Side-chain changes in a minibinder against a bacterial ArsR family transcriptional regulator

The surface covered by the binder, on a bacterial transcriptional regulator of the ArsR family, centred on a helix running through Q42, P43, K44, S46, R47, H48, A50 and R53. Beside this basic stretch lay strands carrying D60, R62, W66 and I67, with L65 in the loop between them. The starting design was a minibinder of 77 residues. All structures, and all gains, losses and neutral effects described here, were computed rather than measured.

Target sequence: MIQTETFLRALADGTRLRVINLLLVEKELCVCELTEALEMVQPKVSRHLAILREAGLVLDRREGLWIHYRIHPDLPAWGNQLLEAVHQGCQGKPPYADDLKRLTRKTPKAAASCD

Starting binder sequence: MRIVEFIDKEGDRIKAILEQKKDYNGYLRPYITVYLYPKDGSEEEVLFDTAVQFAGEFTDKKLKRWAELVVEDVRSD

Structure prediction before any mutation:
């Protein structure tokens, strides 16, 4: 069971909010898709994903050589409700709106093609 | 195993290791670990320790650059 304070501390970062916002829109994303949408380098994105995973907000899933991330499927209802409220607060505002535009403009590629 | 060490802009010693480690499911995965050793002699910090994915050969130069970007990100927190 994730603690409320741990949950909130993990969200209290601009990069992590941007990652969470994108994962709420897409079911699963790999690191390369996130780096392209966020316009950030892979080491930065990977570091923040590790923080989110350790806090219990996201789950990594392996598919061959590639690592995919999604919002943790076992979040309690209050956690999912909080994420939805945060998403609504970010909607239409920079940088979140721009992140989403970059993500939705990309042609989806096979998950195994994250180079 | 690949290891690089360097002194960053603040004078702290940085050590980055790329190695194959078993994840919790028992699969070997490449991991990067980045340590910071403060110039004042205080305890080392682990700045990054997670499985990574990349295409092609991961050279010393790429590993050093990875560590530099991690340090930059941590310092901008």

When D73L was introduced into the binder's helix, the predicted complex with the target was far weaker. D73 had formed salt bridges with target K44 and R47 and a hydrogen bond with H48. Leucine can make none of these, which probably explains why no reliable binding pose emerged.

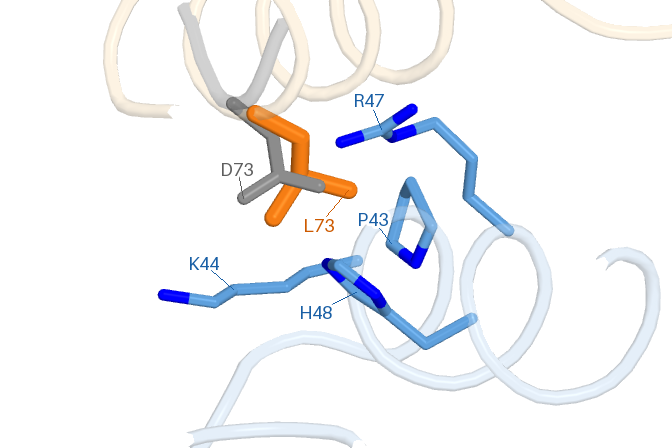
D73L is laid onto the earlier pose beside target P43, K44, R47 and H48, with the old side chain gray, the new one orange and target residues blue. Throughout, dashed lines are the polar contacts of just the one model drawn; a bond that most other predictions lack is treated as absent in the text.

The binder was next modified through A16V, in its second strand, and its predicted affinity fell sharply. A16 had made no lasting contact with the target, and the variant could not be placed with confidence. The contacts did not explain this, although the bulkier valine may have disturbed the binder's own fold.

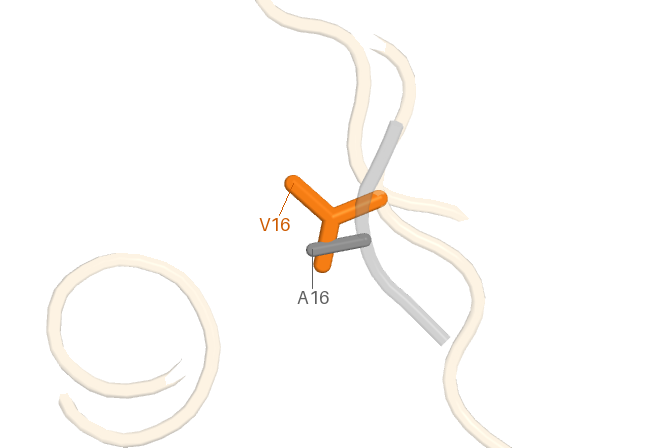
A16V is shown with no target residue near enough to be drawn.

With V70I, the modelled association seemed to improve. V70, on the binder's helix, had only grazed target P43 and R47, whereas isoleucine packed against both. Its extra carbon probably filled a small gap between the helices. This design became the running best.

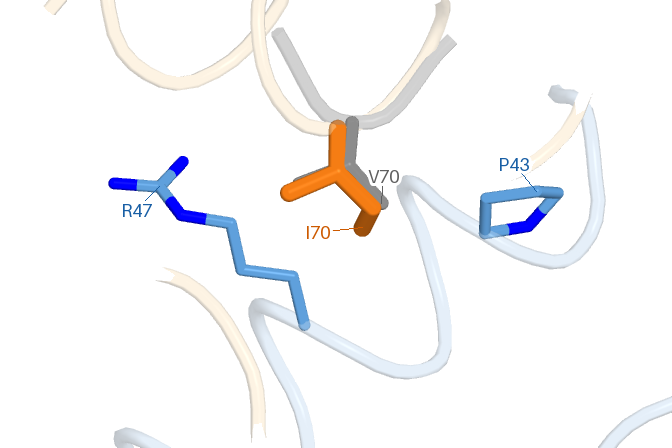
V70I is shown beside target P43 and R47.

When R29G was added in the binder's third strand, the predicted complex was tighter. R29 had held a positive charge near target R62, which glycine hardly reached. Binder P30 gained a backbone hydrogen bond to R62, and binder Y24 settled against target D60. Relief of repulsion may have let this edge approach more closely. The change was carried forward with V70I.

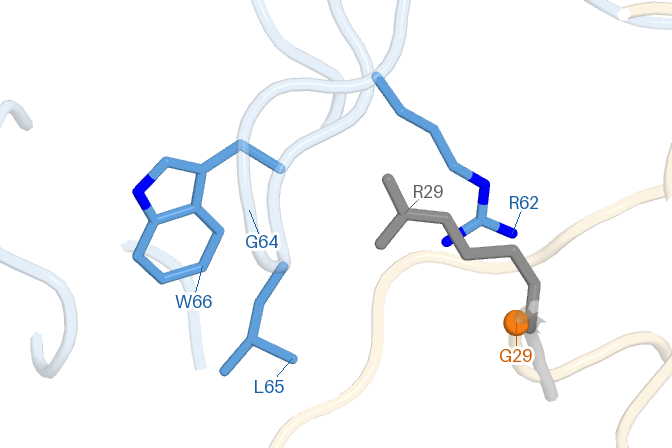
R29G is shown with target R62, G64, L65 and W66.

The change D49E, in the binder's fourth strand, lowered the computed affinity. Aspartate had brushed target R53 and E54, and glutamate added only a glancing contact with A50. Binder W66 gained packing against target S46, but binder Y24 lost its hydrogen bond to target D60, so the cost may have been indirect.

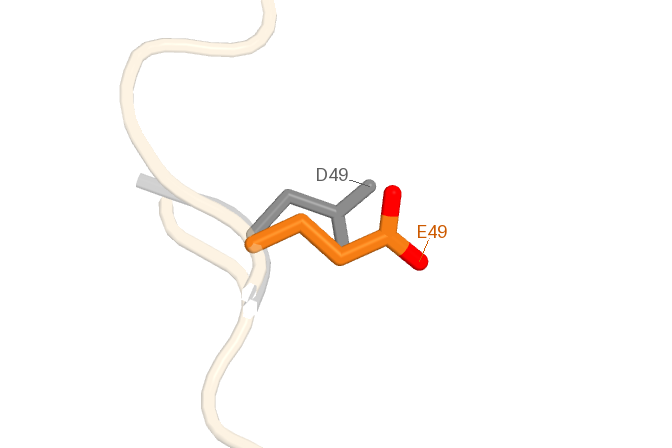
D49E is shown with no target residue close enough to appear.

With N25I, in a binder loop, the modelled association seemed to deteriorate. N25 had hydrogen-bonded to target D60, while isoleucine found no stable partner, and neighbouring Y24 also lost its hold on D60. New packing of binder Q53 against target L65 apparently did not make up for these losses.

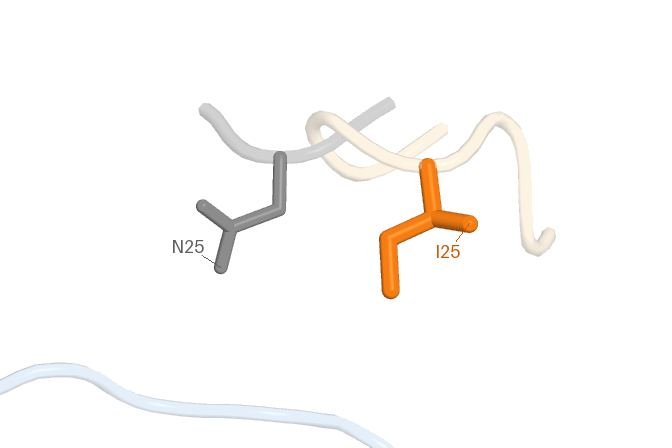
N25I is shown with the old binder laid onto the new pose and no target residue within drawing distance.

When Q53W was introduced into another binder loop, the predicted complex was weaker. Glutamine had rested against target W66 and I67 and hydrogen-bonded to the I67 backbone. Tryptophan lay against target L65, I67 and D115 and made a backbone hydrogen bond to Q42, but the I67 bond disappeared, as did that between binder Y24 and target D60. The larger surface seemed a poor exchange for these polar contacts.

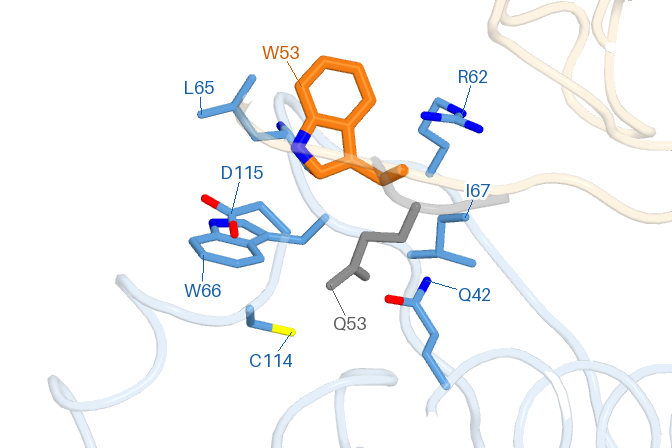
Q53W is shown among target Q42, L65, W66, I67 and D115.

The binder was then modified through I70M, and its predicted affinity fell steeply. Isoleucine had engaged both target P43 and R47, whereas methionine kept only P43. Contacts shifted elsewhere too, with binder Y24 leaving target D60 and binder F48 leaving target S46. A flexible, unbranched chain probably filled this space less well.

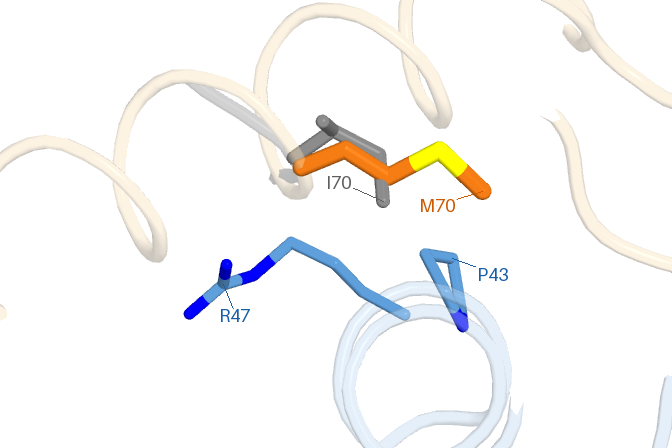
I70M is shown next to target P43 and R47.

With D73Y, the modelled association seemed to deteriorate greatly. Tyrosine lay against target V41 and K44 but gave up both salt bridges and the hydrogen bond to H48. Aromatic packing appeared to be no substitute for a negative charge in this basic patch.

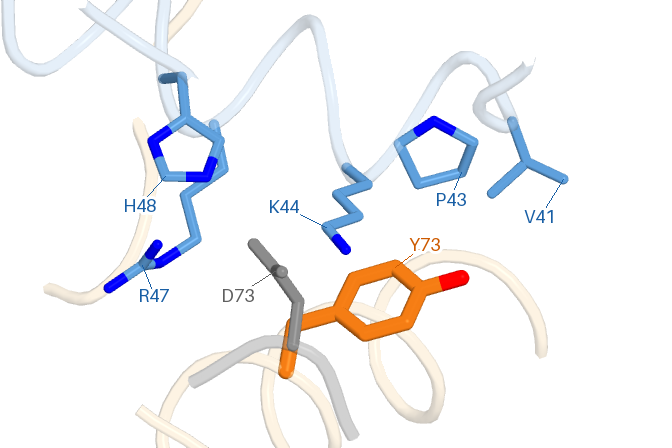
D73Y is shown with target V41, P43, K44, R47 and H48.

When A55I was introduced into a binder loop, the predicted complex was essentially no different. Alanine had skimmed target D115, and isoleucine instead leaned on L65. This hydrophobic contact brought no evident net benefit, and the change was not kept.

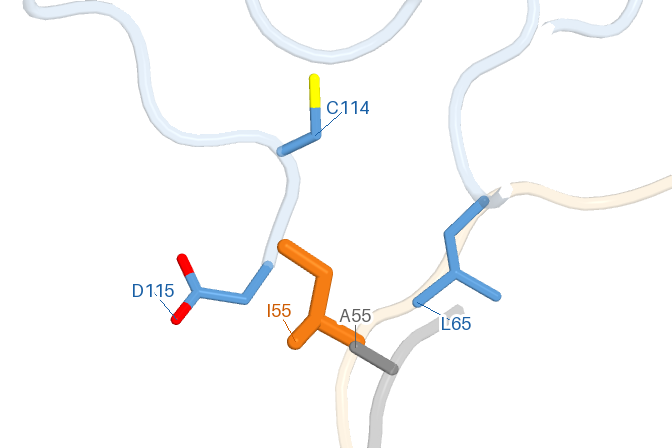
A55I is shown near target L65, C114 and D115.

The change P30W, in the binder's third strand, reduced the computed affinity. Proline's backbone hydrogen bond to target R62 vanished, and tryptophan made no persistent contact. Binder Y31 bonded to R62 instead, and binder K62 formed a salt bridge with target D115, but binder Y24 lost its contacts with target D60. The bulky ring may have unsettled this edge of the interface.

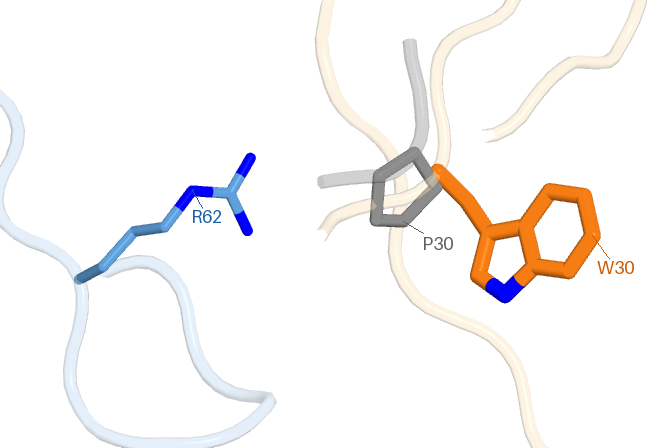
P30W is shown beside target R62.

With D73Q, the modelled association seemed to worsen. Glutamine still packed against target K44 and R47, and it hydrogen-bonded to R47, H48 and the K44 backbone, but it could form no salt bridges. The loss was smaller than with leucine or tyrosine, suggesting that hydrogen bonds recovered part of what the charge had supplied.

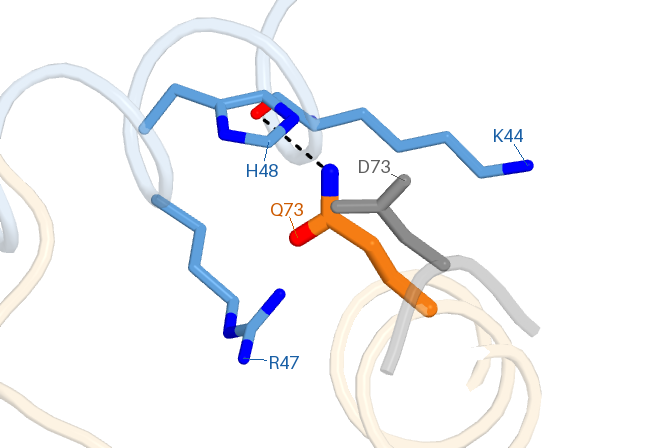
D73Q is shown with target K44, R47 and H48.

When D73L was introduced again, now alongside V70I and R29G, the predicted complex was far weaker. Once more no dependable pose was found. The gains elsewhere apparently could not offset the loss of aspartate's bonds to target K44, R47 and H48.

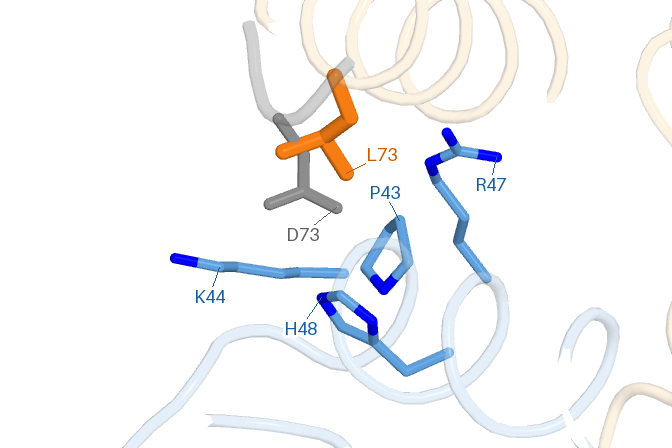
D73L is shown near target P43, K44, R47 and H48.

The binder was modified through Y24H, in a loop, and its predicted affinity rose. Tyrosine had packed against and hydrogen-bonded to both target R53 and D60. Histidine kept only the R53 packing and the D60 bond, and binder P30 lost its backbone bond to target R62. These contacts did not explain the gain, though the smaller ring may have fitted more easily. This design became the running best.

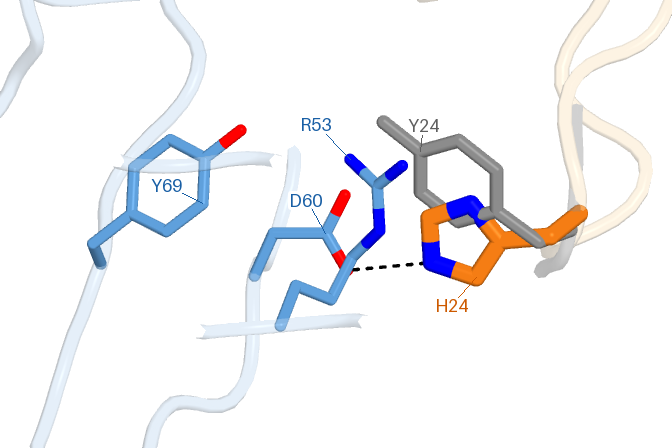
Y24H is shown with target R53, D60 and Y69.

With A51N, in the binder's fourth strand, the modelled association seemed to hold. Alanine had scarcely reached target I67, while asparagine packed against it and hydrogen-bonded to D60. Binder H24 and N25 also gained hydrogen bonds, but binder D73 lost its packing against target R47. The effects may have cancelled, and the change was not carried forward.

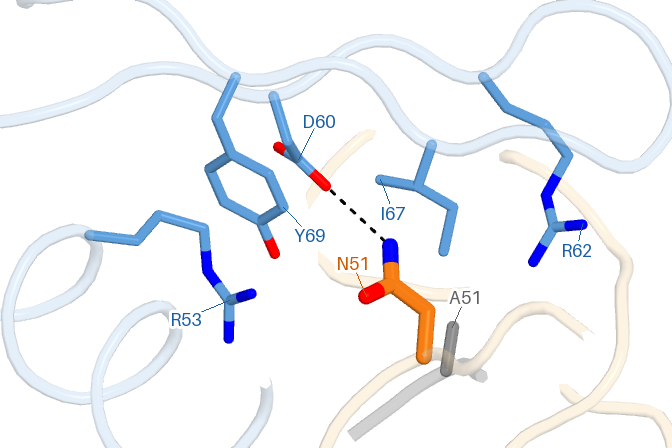
A51N is shown among target R53, D60, R62, I67 and Y69.

When F48L was introduced into the same strand, the predicted complex was weaker. Phenylalanine had covered target S46 and R47, whereas leucine reached only R47. Despite some new contacts elsewhere, binder H24 parted from target R53 and D60. The broad ring probably helped seat the strand against the target helix.

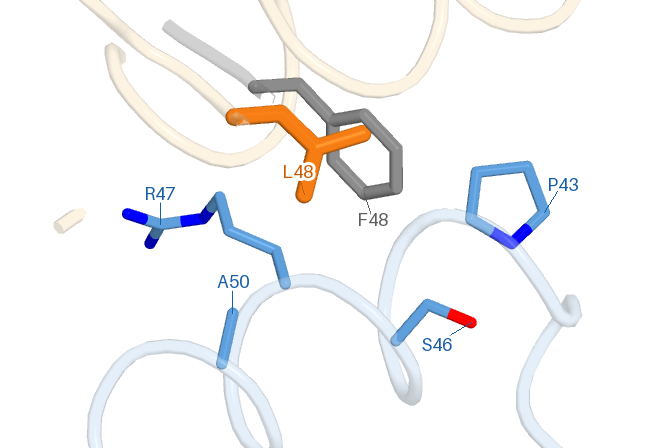
F48L is shown with target P43, S46, R47 and A50.

The best design overall combined V70I, R29G and Y24H. It was predicted to bind far better than the starting design, and its interface was modelled with confidence.

Final binder sequence: MRIVEFIDKEGDRIKAILEQKKDHNGYLGPYITVYLYPKDGSEEEVLFDTAVQFAGEFTDKKLKRWAELIVEDVRSD

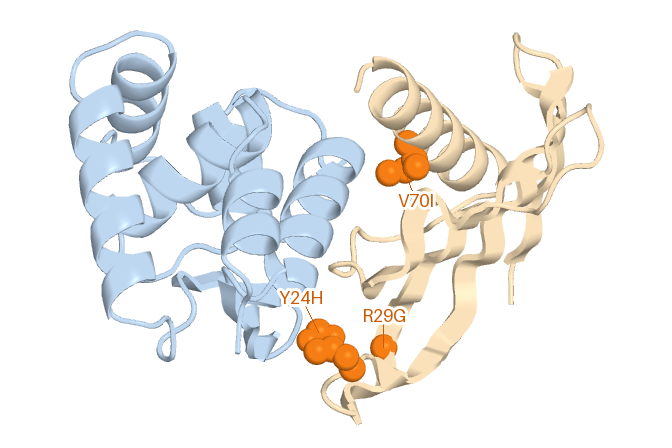
The whole final complex is shown with the target pale blue, the binder pale orange and the side chains that differ from the start as orange spheres.

The predictions favored, above all, an aspartate at binder position 73, facing target K44, R47 and H48. Around it they favored close-fitting nonpolar side chains, with isoleucine at 70 against target P43 and R47, and phenylalanine at 48 across S46 and R47. Binder W66, L69 and V74 extended this packing but were not varied. Toward the target's strands, the preferred binder residues were histidine at 24 and asparagine at 25, both bonding to target D60, glutamine at 53, bonding to the target I67 backbone, and glycine rather than arginine at 29, near target R62.

The predictions argued against removing the charge at binder position 73, placing methionine at 70 or leucine at 48, making 25 hydrophobic, and putting tryptophan at 30 or 53. They also disfavored the larger side chains tried at 16 and 49, although these positions made little or no contact with the target. Extra contacts at 51 and 55 left predicted binding about the same, so matching charge and shape appeared to matter more than simply touching more of the target.